Target, a MIP18 family-like domain-containing protein from Chloroflexota: MTNSELTKTILDALHKVEHPSIAASLLDLGMVRGIEINEEGKVDLTLVIPFPAIPEQIRTHMINSLAQAAKAVGGEIVSVQVEVMNDEEKQTFMVKEQANWRG

Starting antibody Fv, heavy chain (HC) and light chain (LC): VH: EVQLVESGGGLVKPGGSLRLSCAASGFTFSERFMNWVRQAPGKGLEWVGRIQPKTYGSPTDYAAPVKGRFTISRDDSKNTLYLQMNSLKSEDTAVYYCTTGDEDLDDQYSLAYWGQGTLVTVSS VL: QSVLTQPPSVSGAPGQRVTISCTGSSSSVGFLNIVYWYQQLPGTAPKLIIYGNDKRPSGVPDRFSASKSGPSASLAITGLQAEDEADYYCQSLFFGSTLLTVFGTGTKVTVL

Backbone model:
């Protein structure tokens, strides 16, 4: 498998990680940015949360889900930064949240 | 010892307004997430809303049935939580509880301490 | 709109084990992220008995235990006693642009 194929495979796997409460992936909701994948499949990324006071268990669950998805296809997440959404990111998140609202 | 004491409940006509208060003591009120939960007679628990500490800008969250009609506020200088209820409906009839978490549990979203509740009756 | 479904009632004899399920709908809580359990004795305010999925606050007997898996959680009471006759509620969170608290429908435990 080429480095390009490994990178694409890891990215595809990360794209499938579902949000814990919304029927959409974390990447589709704009909750992940700055994905860097090296030649060995080592992954750095930033998790972007809508407000600072989320429960640690929810944060850890999302990080672990991303880590498990990468590991299943030969990647490894080695660094996760956590940041709060800026206004543009929050607006995009809210539009996509509403589009996946089920009631 | 943590204590929460609700007051302000009573009888009110549909379309009316009422303000509930919750006097808090025994913890650092200004740093605590505060919640309102209600229970209609003979029914289950229903979360009404939450207000976060000033550190986060005191943002509020509301359950859908009350959003736009109810307003949660806090006065940290008086250790008091408020619930302003407007446009009241018969389905708002319930015992209203003030509740908060326990900092020792490292969980801001648990509801570890509860007041005795105050009854709101919305009837014509 | 968001609801966690519990059985309306369960019963057991003293000394028996009872379990209470708590299940999220696909539209409100696809996966239970963090689950809490409350006991409400007749005429009293609720009491927290489980937090963080499976942890007991100080003073809650170890005959209360809980677990969760995916969209479902369970509270177990072993060594059932007359004083356990109460209503029981699960709680979870909906994490979105706001963080919502969601209660289960409630389960009455009867001690025979």
């Amino acid at each position: 498998m080429t480095n390009s194929e490994l990178t694409k495979t890891i990215l595809d796997a990360l794209h499938k990680v579902e949000h814990p409460s919304i029927a959409a992936s974390l990447l589709d909701l704009g909750m992940v940015r700055g994905i860097e994948i090296n030649e060995e499949g080592k992954v750095d990324l930033t998790l972007v949360i809508p407000f600072p006071a989320i429960p640690e268990q929810i944060r850890t669950h999302m990080i672990n889900s991303l880590a498990q998805a990468a590991k299943a296809v030969g990647g490894e997440i080695v660094s996760v930064q956590v940041e709060v959404m800026n206004d543009e990111e929050k607006q995009t998140f809210m539009v996509k949240e509403q589009a996946n609202w089920r009631g | 010892e943590v204590q929460l004491v609700e007051s302000g409940g009573g009888l009110v006509k549909p379309g009316g307004s009422l303000r509930l208060s919750c006097a808090a003591s025994g913890f650092t009120f200004s740093e605590r997430f505060m919640n309102w939960v209600r229970q209609a007679p003979g029914k289950g628990l229903e979360w009404v809303g939450r207000i976060q500490p000033k550190t986060y800008g005191s943002p509020t969250d509301y359950a859908a049935p009350v959003k736009g009609r109810f307003t949660i506020s806090r006065d940290d200088s008086k250790n008091t939580l408020y619930l302003q209820m407007n446009s009241l409906k018969s389905e708002d009839t319930a015992v209203y509880y003030c509740t908060t978490g326990d900092e020792d549990l490292d969980d801001q979203y648990s509801l570890a301490y509860w007041g005795q509740g105050t009854l709101v009756t919305v009837s014509s | 709109q968001s609801v966690l479904t519990q059985p309306p009632s369960v019963s057991g004899a003293p000394g028996q084990r009872v379990t209470i399920s708590c299940t999220g709908s696909s539209s409100s809580v696809g996966f239970l992220n963090i689950v809490y359990w409350y006991q409400q004795l007749p005429g009293t305010a609720p009491k927290l008995i489980i937090y963080g999925n499976d942890k007991r606050p100080s003073g809650v007997p170890d005959r209360f235990s809980a677990s969760k898996s995916g969209p479902s959680a369970s509270l177990a009471i072993t060594g059932l006693q007359a004083e356990d006759e109460a209503d029981y509620y699960c709680q979870s969170l909906f994490f979105g642009s706001t963080l919502l608290t969601v209660f289960g429908t409630g389960t009455k435990v009867t001690v025979l």

The site spans target loops at His19 to Ile22 and Pro50 to Pro55, helical stretches around Ile58 and Glu97, and Trp101 near the C-terminus. The Fv meets it mainly through CDR-L3, helped by CDR-L1 and the HC loops. Numbering is sequential along each chain, and residues without an HC or LC prefix are the target's.

Nothing here is measured: the structures are predictions, and every effect on binding is a model's judgment of the interface. Each mutant is built on and compared with the reference, the best design so far.

The first mutant combines LC Phe31 to Ser in CDR-L1 with LC Thr98 to Ala in CDR-L3. The old residues only graze Pro20 and Phe51, respectively. Predicted affinity is about the same, and the starting design stays the reference. The smaller replacements make the same faint contacts, suggesting that neither original side chain contributes much.

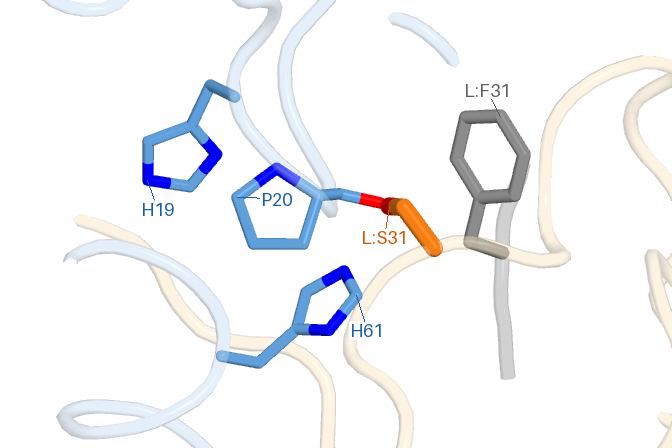
LC Phe31 to Ser near His19, Pro20 and His61, with the old side chain gray, the new one orange and target residues blue. These views use one predicted model apiece and draw its polar contacts as dashes; the description keeps to bonds found in a majority of the models.

LC Phe31 to Asn comes with LC Phe95 to Thr. The CDR-L3 ring lies among His19, Met31, Pro50, Phe51, Ile54, Ile58 and Met62, while its backbone hydrogen-bonds to Ser21. This mutant is expected to be a weaker binder and is dropped. LC Thr95 has backbone bonds to His19 and Ser21 but packs only against Ile58. Since LC Asn31 remains peripheral, an underfilled hydrophobic pocket is the likely cause.

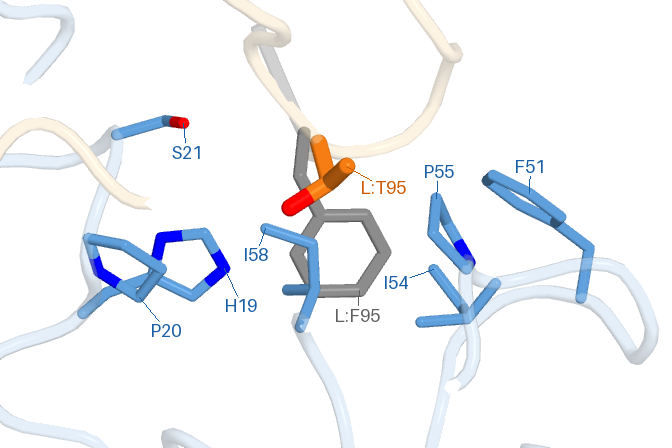
LC Phe95 to Thr, with His19, Ser21, Phe51, Ile54 and Ile58.

LC Ser27 to Thr changes a CDR-L1 residue that just reaches Arg102. The model finds binding about as likely as before, so the reference stands. Threonine sits more closely against Arg102, but this contact at the rim seems to be worth little.

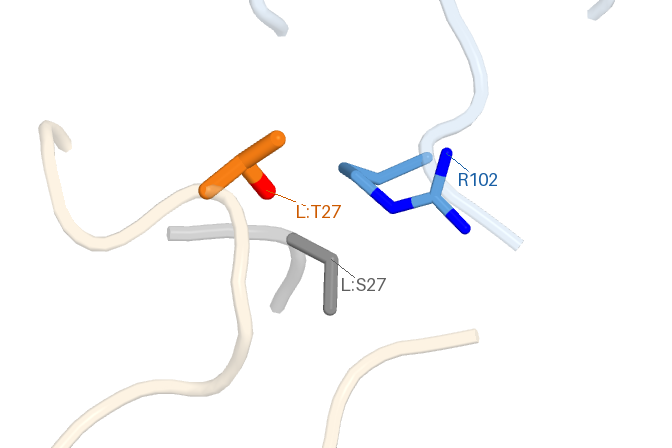
LC Ser27 to Thr beside Arg102.

LC Asn33 to Ile and LC Ile34 to Val change neighbors in CDR-L1. The asparagine hydrogen-bonds to Ser21 and touches Ile58, and the isoleucine rests against Gln57. Predicted affinity is higher, and both swaps enter the reference. LC Ile33 gives up the hydrogen bond but lies across Pro20, Gln57, Ile58 and His61. LC Val34 still meets Gln57, and LC Leu93 gains contact with Pro55. Broader nonpolar packing plausibly outweighs the lost bond, though this mutant cannot separate the swaps.

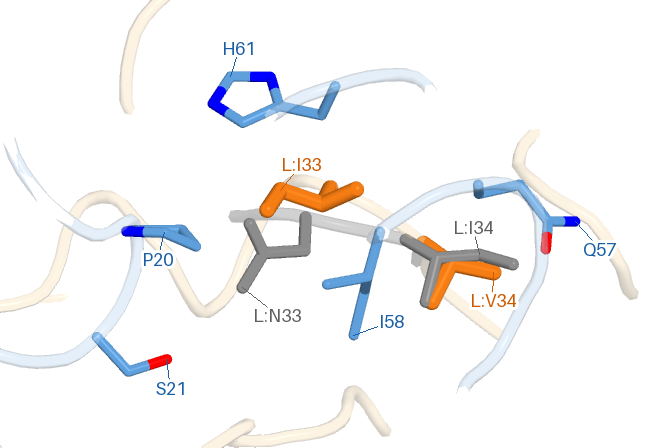
LC Asn33 to Ile and LC Ile34 to Val, with Pro20, Ser21, Gln57, Ile58 and His61.

In CDR-L3, LC Ser97 to Glu is paired with LC Leu100 to Pro. The serine sits against Phe93 and Met94 and hydrogen-bonds to Glu97 through both backbone and side chain, while the leucine skims Trp101. The mutant is a far poorer predicted binder and is set aside. LC Glu97 keeps the packing and backbone bond but puts a negative charge beside the target's Glu97, and LC Pro100 makes no lasting contact. Charge repulsion is a likely cause, and proline may also distort the loop.

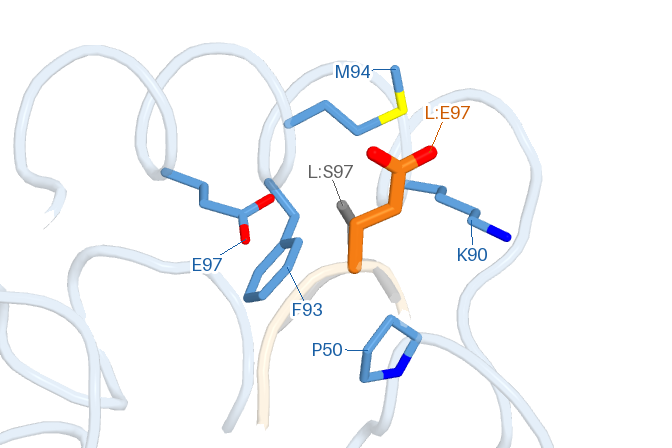
LC Ser97 to Glu, with target Phe93, Met94 and Glu97.

HC Tyr109 to Phe in CDR-H3 accompanies LC Thr98 to Gln. The tyrosine hydrogen-bonds to the Ala53 backbone and leans on Pro55, and the threonine lies at the edge of Phe51. This mutant is expected to be a stronger binder and becomes the reference. HC Phe109 loses the bond and contacts Ile54 and Pro55, while LC Gln98 stays marginal. A plain ring may suit this nonpolar loop, but neither swap is tested alone.

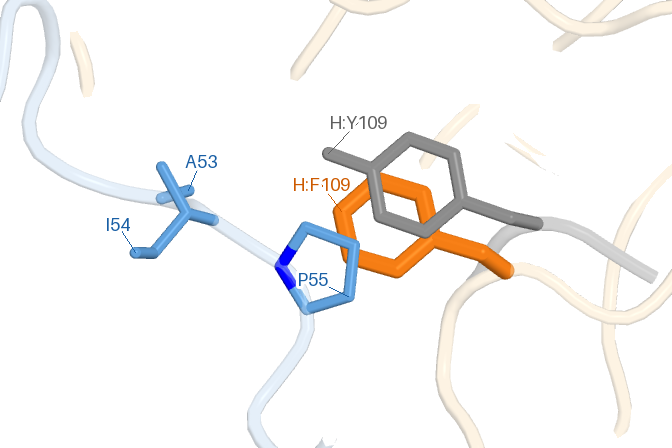
HC Tyr109 to Phe, with Ala53, Ile54 and Pro55.

LC Ile33 to Leu reshapes the side chain covering Pro20, Gln57, Ile58 and His61. Predicted affinity is essentially unchanged, and isoleucine stays. Leucine keeps those contacts except Gln57, so nonpolar bulk may matter more here than branching.

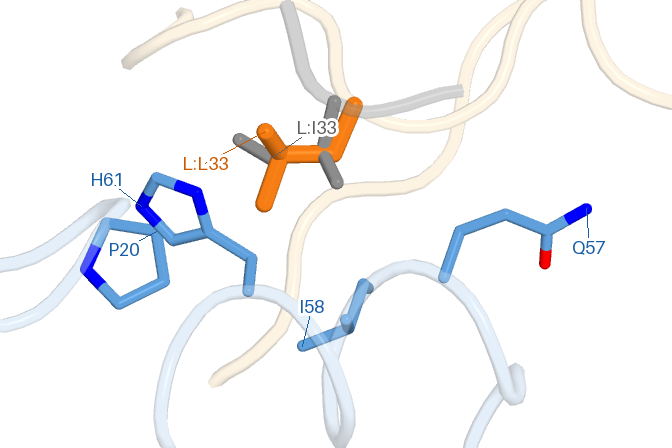
LC Ile33 to Leu, with Pro20, Gln57, Ile58 and His61.

HC Gln52 to Arg in CDR-H2 is combined with LC Leu99 to Phe in CDR-L3. The glutamine brushes Phe51 and Ala53, and the leucine sits against Phe51 and Pro55. By the model, this mutant is less likely to bind, so neither swap is kept. Both new residues contact Phe51, and LC Phe99 trades Pro55 for Ile54. LC Val34 gains Ile58, but HC Tyr56 loses Ala53, LC Ile33 loses Gln57 and LC Phe95 loses Met31. Added bulk from either swap may be shifting the fit.

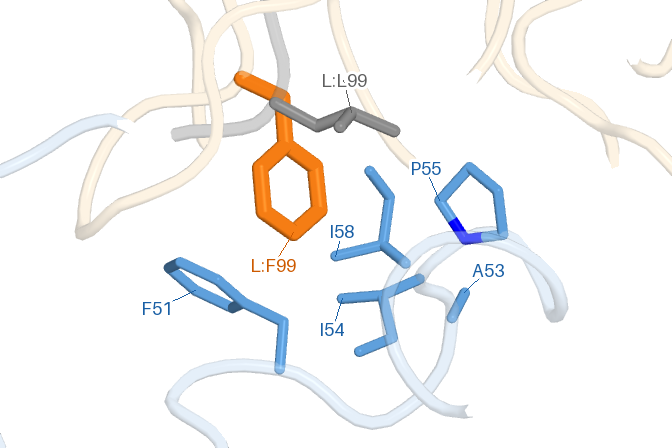
LC Leu99 to Phe, with Phe51, Ile54 and Pro55.

HC Asp107 to Gln and LC Val34 to Asn both concern Gln57, which the CDR-H3 aspartate hydrogen-bonds and the valine rests against. Predicted affinity is much lower, and the reference holds. HC Gln107 has no stable contact. LC Asn34 still meets Gln57 and LC Phe94 settles against Ser21, but LC Ile33 loses His61 and LC Leu93 loses Pro55. A polar residue at LC 34 may unsettle the nearby packing, although the HC swap could contribute.

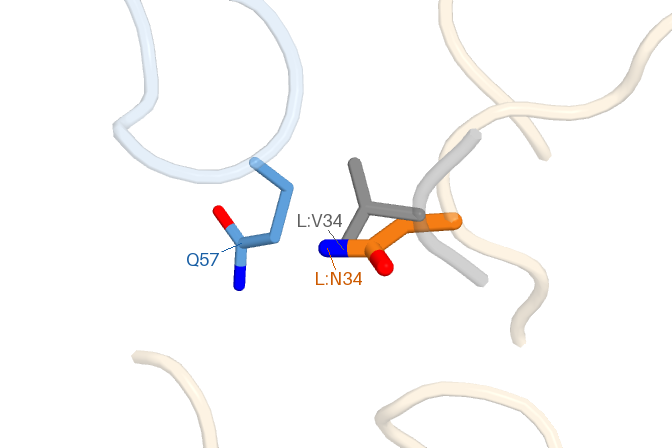
LC Val34 to Asn beside Gln57.

LC Phe94 to Tyr adds a hydroxyl to a CDR-L3 ring that, in the current reference, only grazes Ser21. The mutant is a better predicted binder and takes over as the reference. Tyrosine nestles against Ser21, Ile22 and Trp101 and hydrogen-bonds to Glu97. The gain belongs to this swap alone, probably because the new bond anchors the ring where it can pack.

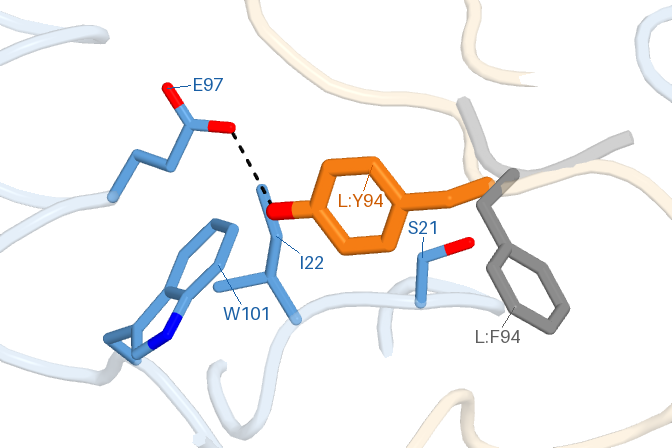
LC Phe94 to Tyr, with Ser21, Ile22, Glu97 and Trp101.

LC Leu93 to Tyr comes with LC Phe95 to Val. The leucine touches Pro55 and Ile58, and the phenylalanine fills the pocket running from His19 to Phe51 and Met62. A weaker binder is expected, and the swaps are discarded. LC Tyr93 keeps the leucine's contacts, but LC Val95 packs only against His19 and Ile58, with backbone bonds to His19 and Ser21. HC Phe109 gains Ala53, and HC Asp107 loses its bond to Gln57. As with threonine, a small side chain at LC 95 probably leaves the pocket underfilled.

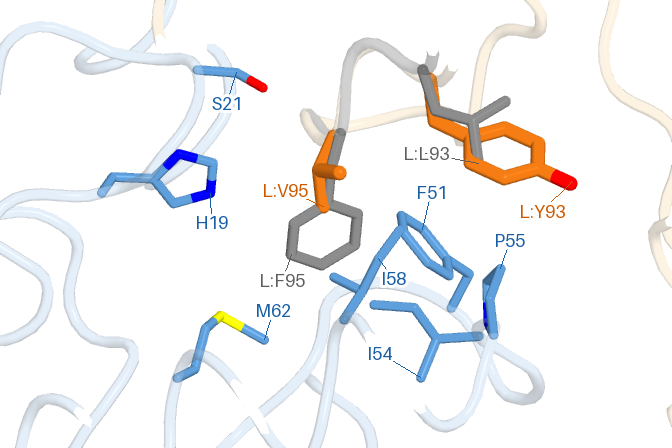
LC Phe95 to Val and LC Leu93 to Tyr, with His19, Phe51, Pro55, Ile58 and Met62.

LC Val34 to Ile restores the starting residue where valine rests against Gln57. Predicted affinity hardly moves, and valine is retained. Isoleucine adds Pro55, while HC Asp107 loses its bond to Gln57. The tie suggests that the earlier CDR-L1 gain comes mainly from LC Ile33.

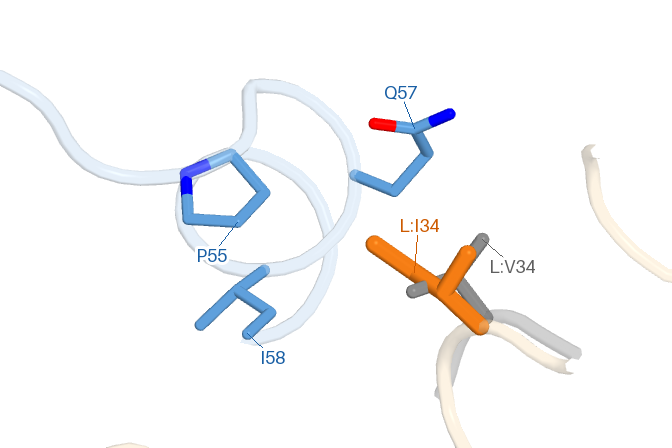
LC Val34 to Ile, with Pro55, Gln57 and Ile58.

LC Ile33 to Val and LC Leu99 to Lys alter the residues covering Pro20, Gln57, Ile58 and His61 in one case and Phe51 and Pro55 in the other. The mutant is far less likely to bind, by the model, and is not kept. LC Val33 retains only Ile58 and His61, and LC Lys99 only Phe51. LC Phe95 shifts, LC Leu93 loses Pro55 and the HC Asp107 bond disappears. Thinner packing and a charge against a nonpolar surface could both be responsible.

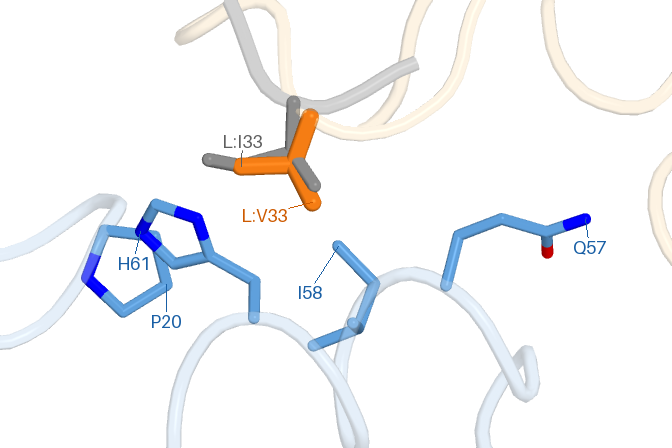
LC Ile33 to Val, with Pro20, Gln57, Ile58 and His61.

HC Asp107 to Ser is paired with LC Leu99 to Met. The aspartate bonds to Gln57, and the leucine touches Phe51 and Pro55. This is a comparable predicted binder, so the reference is unchanged. HC Ser107 makes no persistent contact, while LC Met99 adds Ile54 and Ile58 to the leucine's partners. Either the hydrogen bond matters little or the flexible methionine compensates for it.

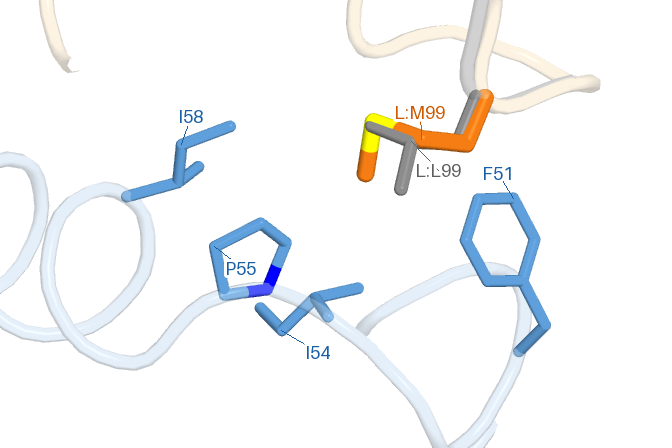
LC Leu99 to Met, with Phe51, Ile54, Pro55 and Ile58.

LC Phe31 to Tyr accompanies LC Gly96 to His. The phenylalanine skims Pro20, and the CDR-L3 glycine lies just within reach of Ile22, Pro50, Phe51, Phe93 and Glu97. Predicted affinity falls sharply, and both swaps are dropped. LC Tyr31 has no steady partner. LC His96 presses against Ile22 and Glu97 and hydrogen-bonds to the latter, while LC Tyr94 loses its bond to Glu97 and HC Asp107 its bond to Gln57. Histidine probably crowds this enclosed spot and competes with LC Tyr94.

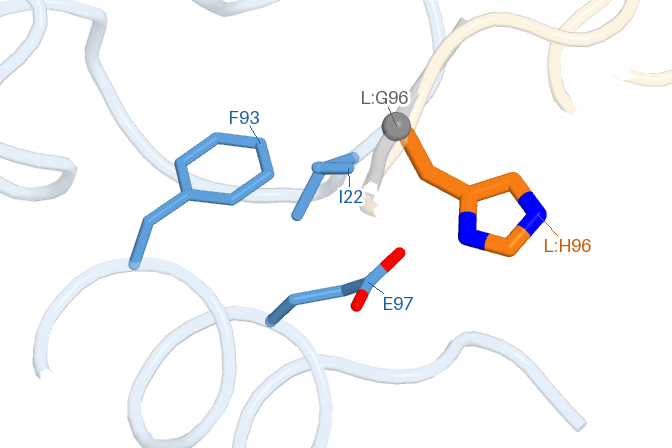
LC Gly96 to His, with Ile22, Phe93 and Glu97.

The best design overall carries HC Tyr109 to Phe, LC Asn33 to Ile, LC Ile34 to Val, LC Phe94 to Tyr and LC Thr98 to Gln. It is expected to be a much stronger binder than the start, and its interface is modelled with confidence.

Final sequence: VH: EVQLVESGGGLVKPGGSLRLSCAASGFTFSERFMNWVRQAPGKGLEWVGRIQPKTYGSPTDYAAPVKGRFTISRDDSKNTLYLQMNSLKSEDTAVYYCTTGDEDLDDQFSLAYWGQGTLVTVSS VL: QSVLTQPPSVSGAPGQRVTISCTGSSSSVGFLIVVYWYQQLPGTAPKLIIYGNDKRPSGVPDRFSASKSGPSASLAITGLQAEDEADYYCQSLYFGSQLLTVFGTGTKVTVL

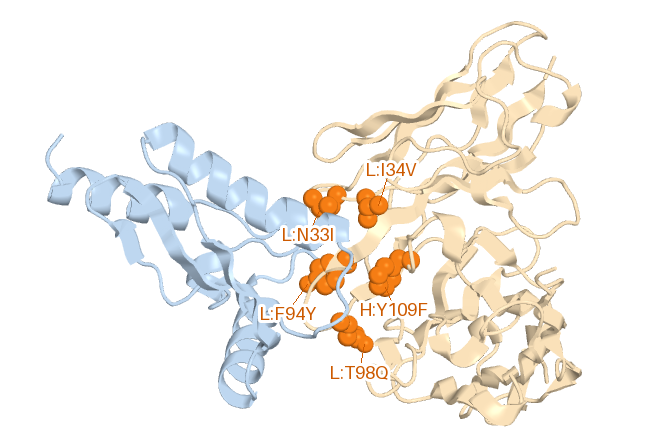
The whole final complex, target pale blue and binder pale orange, with side chains that differ from the start as orange spheres.

The predictions favor an interface centered on CDR-L3, with a large hydrophobic ring at LC 95 in the pocket lined by Met31, Phe51, Ile54, Ile58 and Met62. Beside it, they favor tyrosine at LC 94 and serine at LC 97 as partners for Glu97, and glycine at LC 96. Nonpolar side chains suit the surroundings: isoleucine or leucine at LC 33, valine or isoleucine at LC 34, and leucine or perhaps methionine at LC 99. HC Phe33, HC Tyr56 and HC Phe109 cover Pro52 to Pro55 with aromatic rings. LC 27, LC 31 and LC 98 appear more tolerant, and the bond from HC Asp107 may be dispensable.

The changes to avoid are inferred from paired swaps: small residues at LC 95, bulk at LC 96, an acid facing Glu97, a polar residue at LC 34, and a charge or ring at LC 99. Against this target, the model tends to favor well-fitted nonpolar packing, with hydrogen bonds that support it.